Biochemist: The target is a glutaredoxin domain-containing protein from Arcella intermedia: MTSPDSFIQETLNAHPVVVFSKSWCGYCTRVKGLFTKIGVTYHDVDLEKVSNGSGIQQTLKKMTGQSTVPSVWIGKKFVGGCDDTHRLHSNGKLKELLQNAQVSSNL

The starting binder is a nanobody, numbered sequentially along its chain: QVQLQESGGGLVQPGGSLRLSCAASGSVFSRAQYGWYRQPPGKQREWVATISRGGYTMYADSVKGRFAISRDNAKNTVYLQMNDLKPEDTAVYYCNAFVGVDDSWGQGTQVTVSS

A model of the two together, with the target as the first chain:
Amino acid sequence: MTSPDSFIQETLNAHPVVVFSKSWCGYCTRVKGLFTKIGVTYHDVDLEKVSNGSGIQQTLKKMTGQSTVPSVWIGKKFVGGCDDTHRLHSNGKLKELLQNAQVSSNL
Amino acid sequence: QVQLQESGGGLVQPGGSLRLSCAASGSVFSRAQYGWYRQPPGKQREWVATISRGGYTMYADSVKGRFAISRDNAKNTVYLQMNDLKPEDTAVYYCNAFVGVDDSWGQGTQVTVSS
Repeated sequence: MTSPDSFIQETLNAHPVVVFSKSWCGYCTRVKGLFTKIGVTYHDVDLEKVSNGSGIQQTLKKMTGQSTVPSVWIGKKFVGGCDDTHRLHSNGKLKELLQNAQVSSNL
Repeated sequence: QVQLQESGGGLVQPGGSLRLSCAASGSVFSRAQYGWYRQPPGKQREWVATISRGGYTMYADSVKGRFAISRDNAKNTVYLQMNDLKPEDTAVYYCNAFVGVDDSWGQGTQVTVSS
């Protein structure tokens, strides 16, 4: 049984782009749609399907100060939620963040 | 907006220790997440460690157990304690601050591990 801390670290180490999400969440759908549109491969963690998803979400809150989904991570950096990610995109800074994480995109 | 200045690099023998410092200037130190990255000779920049605004730390597998990142919010400073240094740790080490939409980098400090 993997602790929430270990699960999060292993996930972020294994995948340069991670979205912690819930399947019913419209903001989660929107941010995943952005990544798909710009050709970014991302790893989706559905907090309602993984073991101890509530513990993982509480740990993400301790780490970031944000308790909500989506929780978007690029290159080990916490980007924020849906609005934060779209704001980075509109500023051109999402491209830079992805490049620094060595992630391919259509940007 | 955030200015970062690294210090503490130098030449050290294998097995030795160094402590890097990253002095941050600007208005929002306590709300930022910080990281250390390094660029070995002839290679791309790679992630070393992260510390969140709440103090949660993460490390690359290659440095786990040997390196420790910390922050002192009163001094606006981030540290990287590097122990049991190996020749493969030779690199320019960069401090990074990420706050909102701002992704800020220092100029780097050279660490050389050589006998």

Where does it sit?

Structural biologist: It covers the target's strand at Lys77 to Val79 and the helices carrying Gln9, Met63 and Leu97. Every structure and outcome here is a computed prediction, with nothing measured.

Biochemist: Is the variant with Asn96Arg and Phe98Arg, both in CDR3, going to bind worse?

Structural biologist: Yes, far worse, by prediction. In the parent sequence, Asn96 hydrogen-bonds to target Lys77, and Phe98 lies against target Lys77, Phe78, Val79 and Leu97. The variant has no reliable pose. Arginines probably suit neither the lysine's charge nor that greasy patch, but their effects can't be separated.

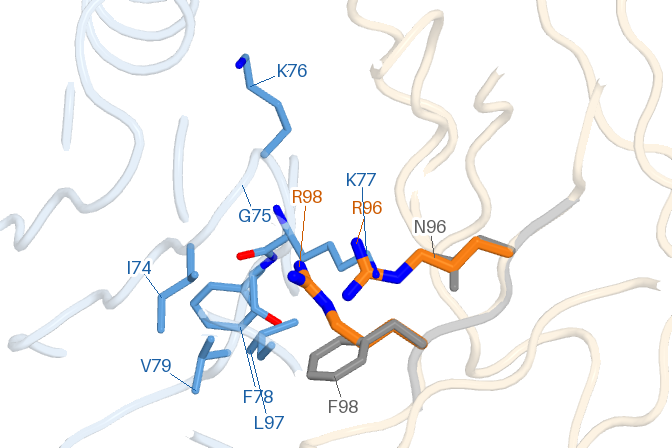
Asn96Arg and Phe98Arg are overlaid on the parent pose near target Lys77, Phe78 and Leu97, with old side chains gray, new ones orange and target residues blue. Here and below, any dashes link polar atoms that lie close in one sampled model; a bond that most other predictions lack is treated as absent in the text.

Biochemist: True or false: with Gly54Ala in CDR2 and Asp103Phe in CDR3, it no longer binds as well as the parent sequence.

Structural biologist: True, predicted binding falls sharply, and the placement becomes uncertain. Gly54 only grazes target Lys62 and Met63, whereas Asp103 forms a salt bridge with target Lys77. Phenylalanine can't keep that bridge, though the alanine may also contribute.

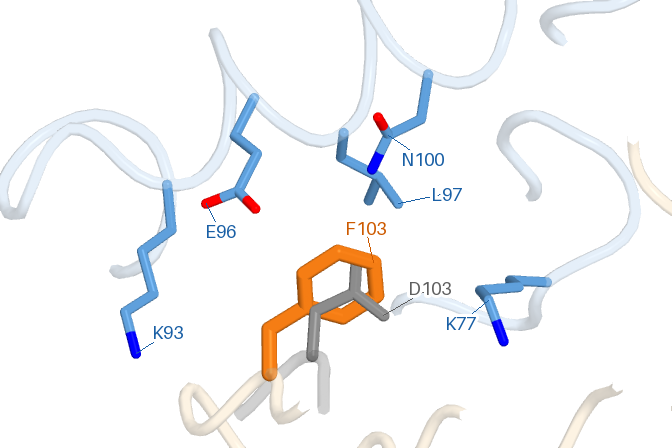
Asp103Phe is shown near target Lys77, Leu97 and Asn100.

Biochemist: Would Tyr56Asn, in CDR2, disrupt binding?

Structural biologist: No, it enhances predicted binding. Tyr56 touches target Asp5, Gln9 and Met63. Asparagine still hydrogen-bonds to Asp5 and rests on Met63, while binder Arg53 gains a backbone hydrogen bond to Met63 and binder Thr57 one to Gln9. Some packing is lost elsewhere, but the smaller residue may let the loop settle closer. This becomes the parent sequence.

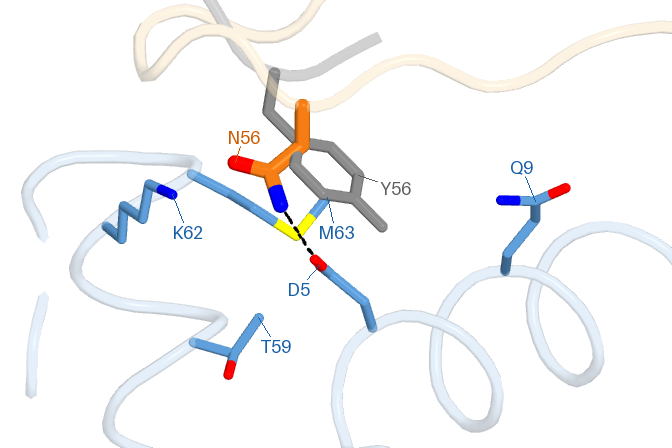
Tyr56Asn is shown with target Asp5, Gln9 and Met63.

Biochemist: Does the Gly54Asn variant outperform that one?

Structural biologist: No, it is predicted to underperform badly. Gly54 now bonds backbone to backbone with target Met63. Asparagine bonds to the target's Lys62 backbone instead, and the hydrogen bonds from binder Arg53 to Met63 and Asn56 to Asp5 disappear. This snug loop arrangement seems to leave little room for a side chain.

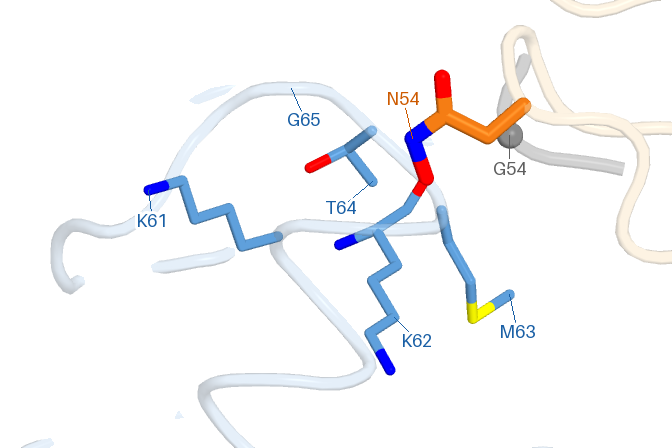
Gly54Asn is shown beside target Lys62, Met63 and Thr64.

Biochemist: Does Arg53Ser, next door, improve or worsen binding?

Structural biologist: It worsens it greatly in the model, leaving no dependable pose. Arg53 lies along target Thr64 and hydrogen-bonds to the backbone there and at Met63. Serine is probably too short to supply that packing.

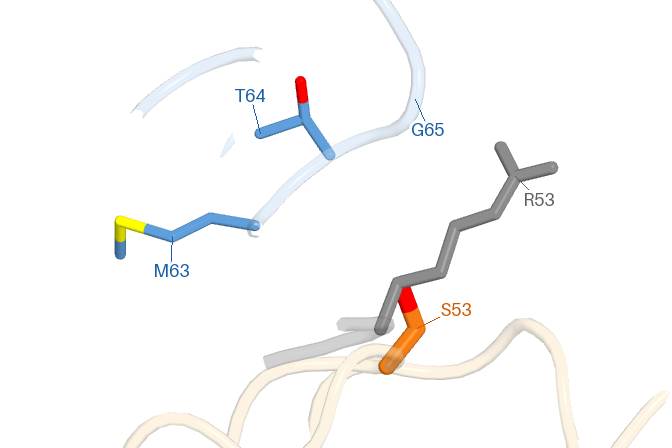
Arg53Ser is shown near target Met63, Thr64 and Gly65.

Biochemist: Will Asn56Asp with Asp103Asn bind worse?

Structural biologist: Yes, much worse, we predict, with no clear placement. Asn56 hydrogen-bonds to target Asp5, which an aspartate would tend to repel. Asn103 lacks the charge for the salt bridge to target Lys77. Either could be responsible.

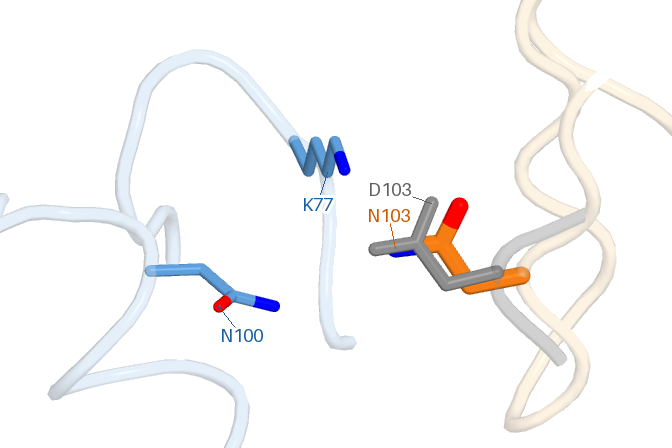
Asp103Asn is overlaid on the parent pose near target Lys77 and Asn100.

Biochemist: True or false: Phe98Leu weakens binding.

Structural biologist: True, the computed loss is large, and no convincing pose emerges. Phe98 nestles against target Lys77, Phe78 and Leu97. Leucine is hydrophobic too, so the ring's size and flat shape appear to matter.

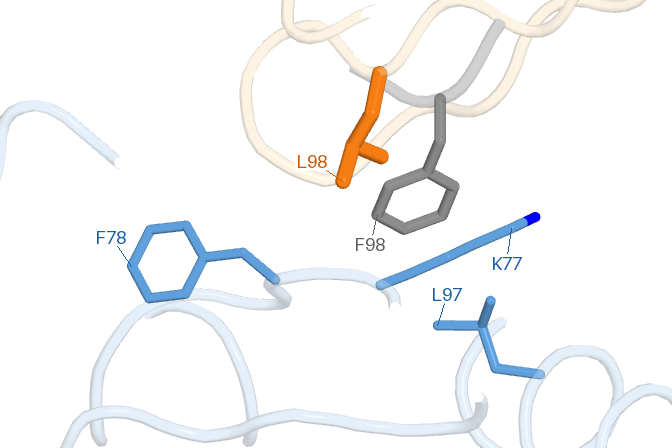
Phe98Leu is shown with target Lys77, Phe78 and Leu97.

Biochemist: Would Ser52Thr in CDR2, together with Asp102Pro in CDR3, disrupt binding?

Structural biologist: Yes, predicted binding is severely disrupted and the pose is unresolved. Ser52 touches target Met63 and hydrogen-bonds to its backbone, and Asp102 pairs with target Lys93. Proline removes that charge and constrains the loop, while threonine adds a branch. I can't apportion the blame.

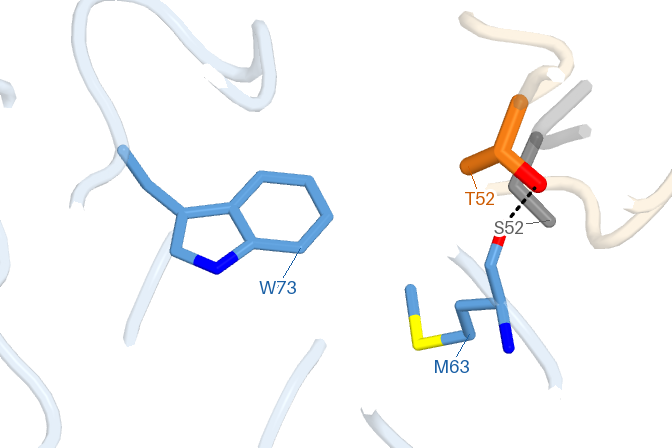
Ser52Thr is shown near target Met63 and Trp73.

Biochemist: Does Ser52Leu outperform the parent sequence?

Structural biologist: Yes, by a wide predicted margin. Leucine gives up serine's hydrogen bond but contacts both Met63 and Trp73 of the target. Binder Arg53 and Gly54 lose their backbone bonds to Met63, while binder Gln33, in CDR1, regains its packing on target Lys77 and Phe78. Covering the hydrophobic patch apparently outweighs the lost bonds. Leu52 is carried forward.

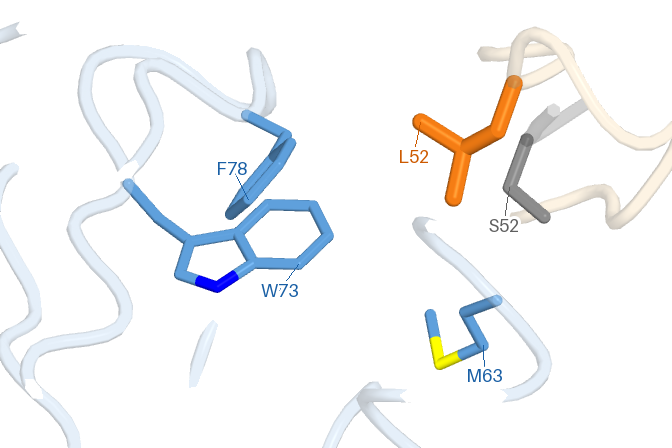
Ser52Leu is shown with target Met63, Trp73 and Phe78.

Biochemist: On this background, does Gly54Asn improve or worsen binding?

Structural biologist: Neither, it looks neutral in the prediction. Gly54 now has no lasting contact, so there is presumably less to disturb. Asparagine hydrogen-bonds to the target backbone at Lys62 and Met63 without a clear benefit, and the parent sequence stays.

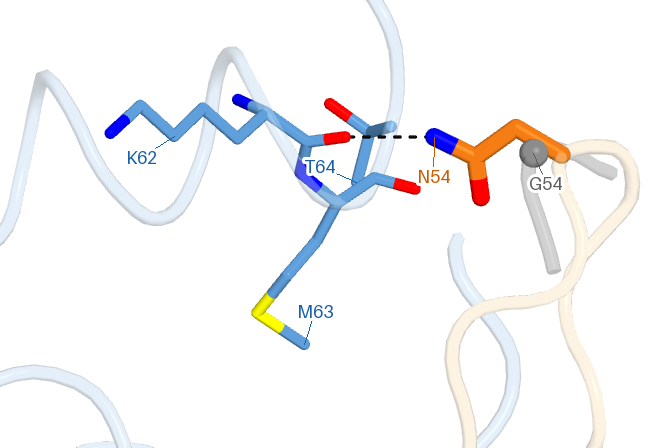
Gly54Asn is shown beside target Lys62, Met63 and Thr64.

Biochemist: Is Gly54Asn combined with Asn56Tyr going to bind worse?

Structural biologist: No, it is expected to bind better. Asn54 makes those same backbone bonds. Asn56 only rests on target Met63 by now, whereas tyrosine also hydrogen-bonds to target Asp5 and Gln9. Framework residues Gln44, Arg45 and Trp105 gain contacts at target Asn100 or Gln102. Since Asn54 alone is neutral, the tyrosine or the pairing seems responsible, so the preference at position 56 evidently depends on its neighbors. Both mutations join the parent sequence.

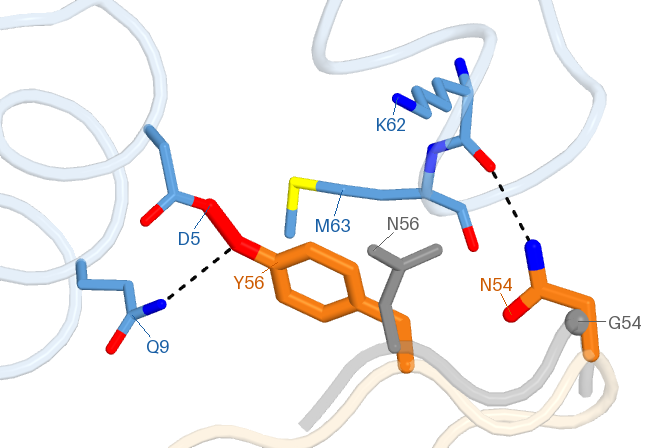
Gly54Asn and Asn56Tyr are shown with target Asp5, Gln9, Lys62 and Met63.

Biochemist: True or false: with Asn96Phe and Val101Ile in CDR3, it no longer binds as well.

Structural biologist: True, it binds less well in the model. Asn96 just brushes target Lys77, and phenylalanine presses against it, while binder Gln33 loses its own packing there. Ile101 keeps valine's contacts with target Leu88 and Lys93 but trades Arg87 for Asn91. Added bulk may displace neighbors, though neither mutation is isolated.

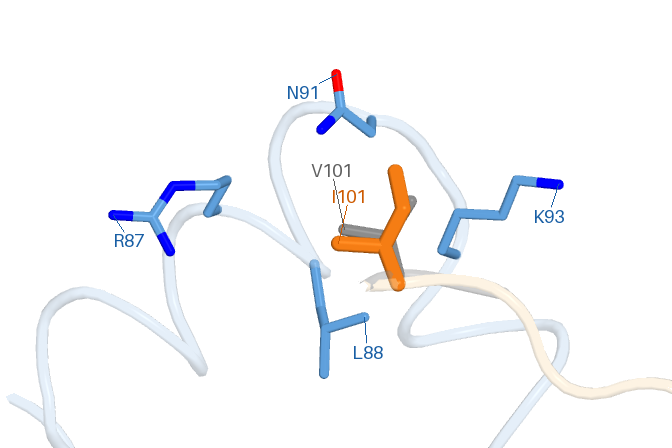
Val101Ile is shown with target Arg87, Leu88, Asn91 and Lys93.

Biochemist: Would Leu52Tyr disrupt binding?

Structural biologist: Yes, predicted binding drops. Tyrosine keeps leucine's contacts with target Met63 and Trp73 and reaches target Lys76, hydrogen-bonding to its backbone. But framework Tyr37 loses its bond to target Gly75, and Gln44 its packing on target Gln102. The larger ring may nudge the binder out of position.

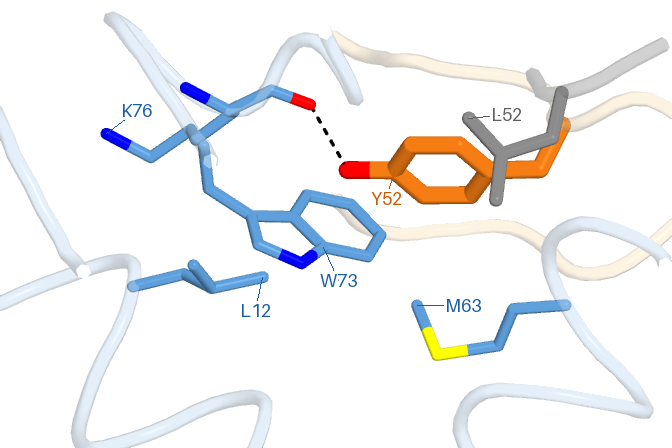
Leu52Tyr is shown with target Met63, Trp73 and Lys76.

Biochemist: Does Gln33Trp outperform the parent sequence?

Structural biologist: No, it falls far behind in the prediction. Gln33 lies against target Lys77 and Phe78 and hydrogen-bonds to the Phe78 backbone. With tryptophan the binder docks differently, placing that residue on target Leu12 and Trp73. The ring probably doesn't fit the original spot.

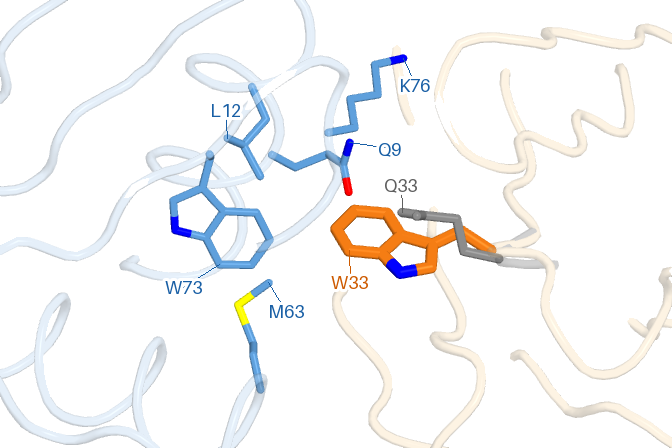
Gln33Trp is shown with parent and variant superimposed near target Leu12, Trp73 and Lys76.

Biochemist: Do Leu52Phe and Phe98Met together improve or worsen binding?

Structural biologist: They worsen predicted binding considerably. Phe52 touches target Met63 and Trp73, as leucine does. Met98 keeps target Lys77 and Leu97 but loses the ring's contacts with Val79 and Leu88. That echoes Phe98Leu, but a ring at position 52 could hurt too.

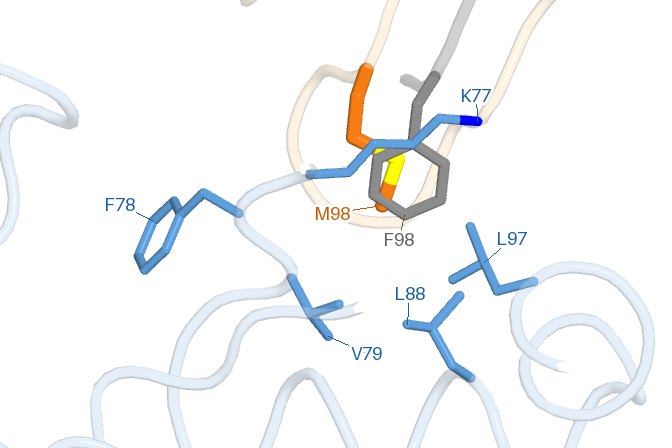
Phe98Met is shown with target Lys77, Val79, Leu88 and Leu97.

Biochemist: Is the Asn54Asp variant going to bind worse?

Structural biologist: Yes, far worse, as modelled. Asn54 hydrogen-bonds to the target backbone at Lys62 and Met63, whereas aspartate only skims target Thr64 and Gly65. Bonds from binder Gln44, Arg45 and Thr50 also go. Aspartate's side chain can't donate hydrogen bonds, and its charge likely sits poorly against backbone carbonyls.

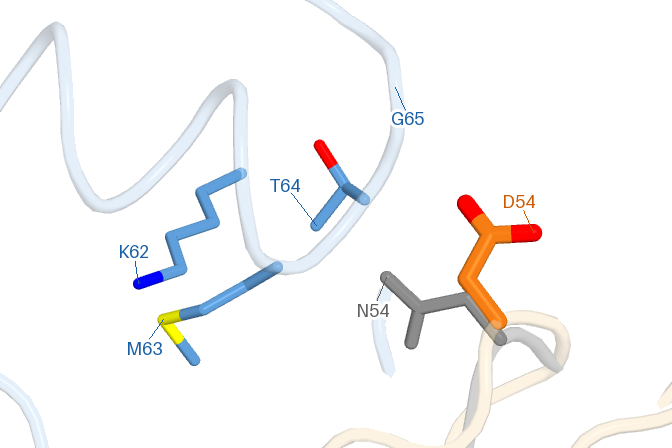
Asn54Asp is shown near target Lys62, Met63, Thr64 and Gly65.

Biochemist: Which design comes out best?

Structural biologist: The one with Ser52Leu and Gly54Asn, and Tyr56 restored. It has a confident modelled interface and is predicted to bind far better than the start: QVQLQESGGGLVQPGGSLRLSCAASGSVFSRAQYGWYRQPPGKQREWVATILRNGYTMYADSVKGRFAISRDNAKNTVYLQMNDLKPEDTAVYYCNAFVGVDDSWGQGTQVTVSS

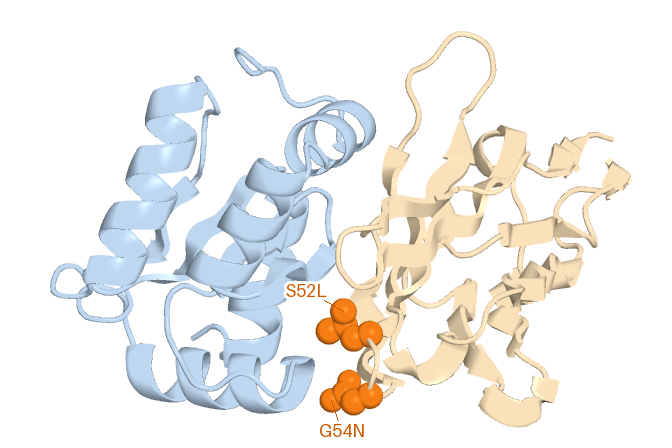
The final complex shows the target in pale blue, the binder in pale orange and the side chains that differ from the start as orange spheres.

Biochemist: So what does this target want from a binder?

Structural biologist: The predictions favor leucine at binder position 52, against target Met63 and Trp73, and phenylalanine at 98, against target Lys77, Val79, Leu88 and Leu97. They favor Gln33 on the target's strand and keeping Arg53. With Leu52 in place, they prefer Asn54 by the target's Lys62 and Met63 backbone, paired with Tyr56 reaching target Asp5 and Gln9. Binder Asp102 and Asp103, facing target Lys93 and Lys77, seem worth keeping, though they change only alongside other mutations.

They disfavor aspartate at binder position 54, tryptophan at 33, a ring at 52 and losing the ring at 98. Extra bulk or positive charge near target Lys77 also looks risky, on evidence from paired mutations.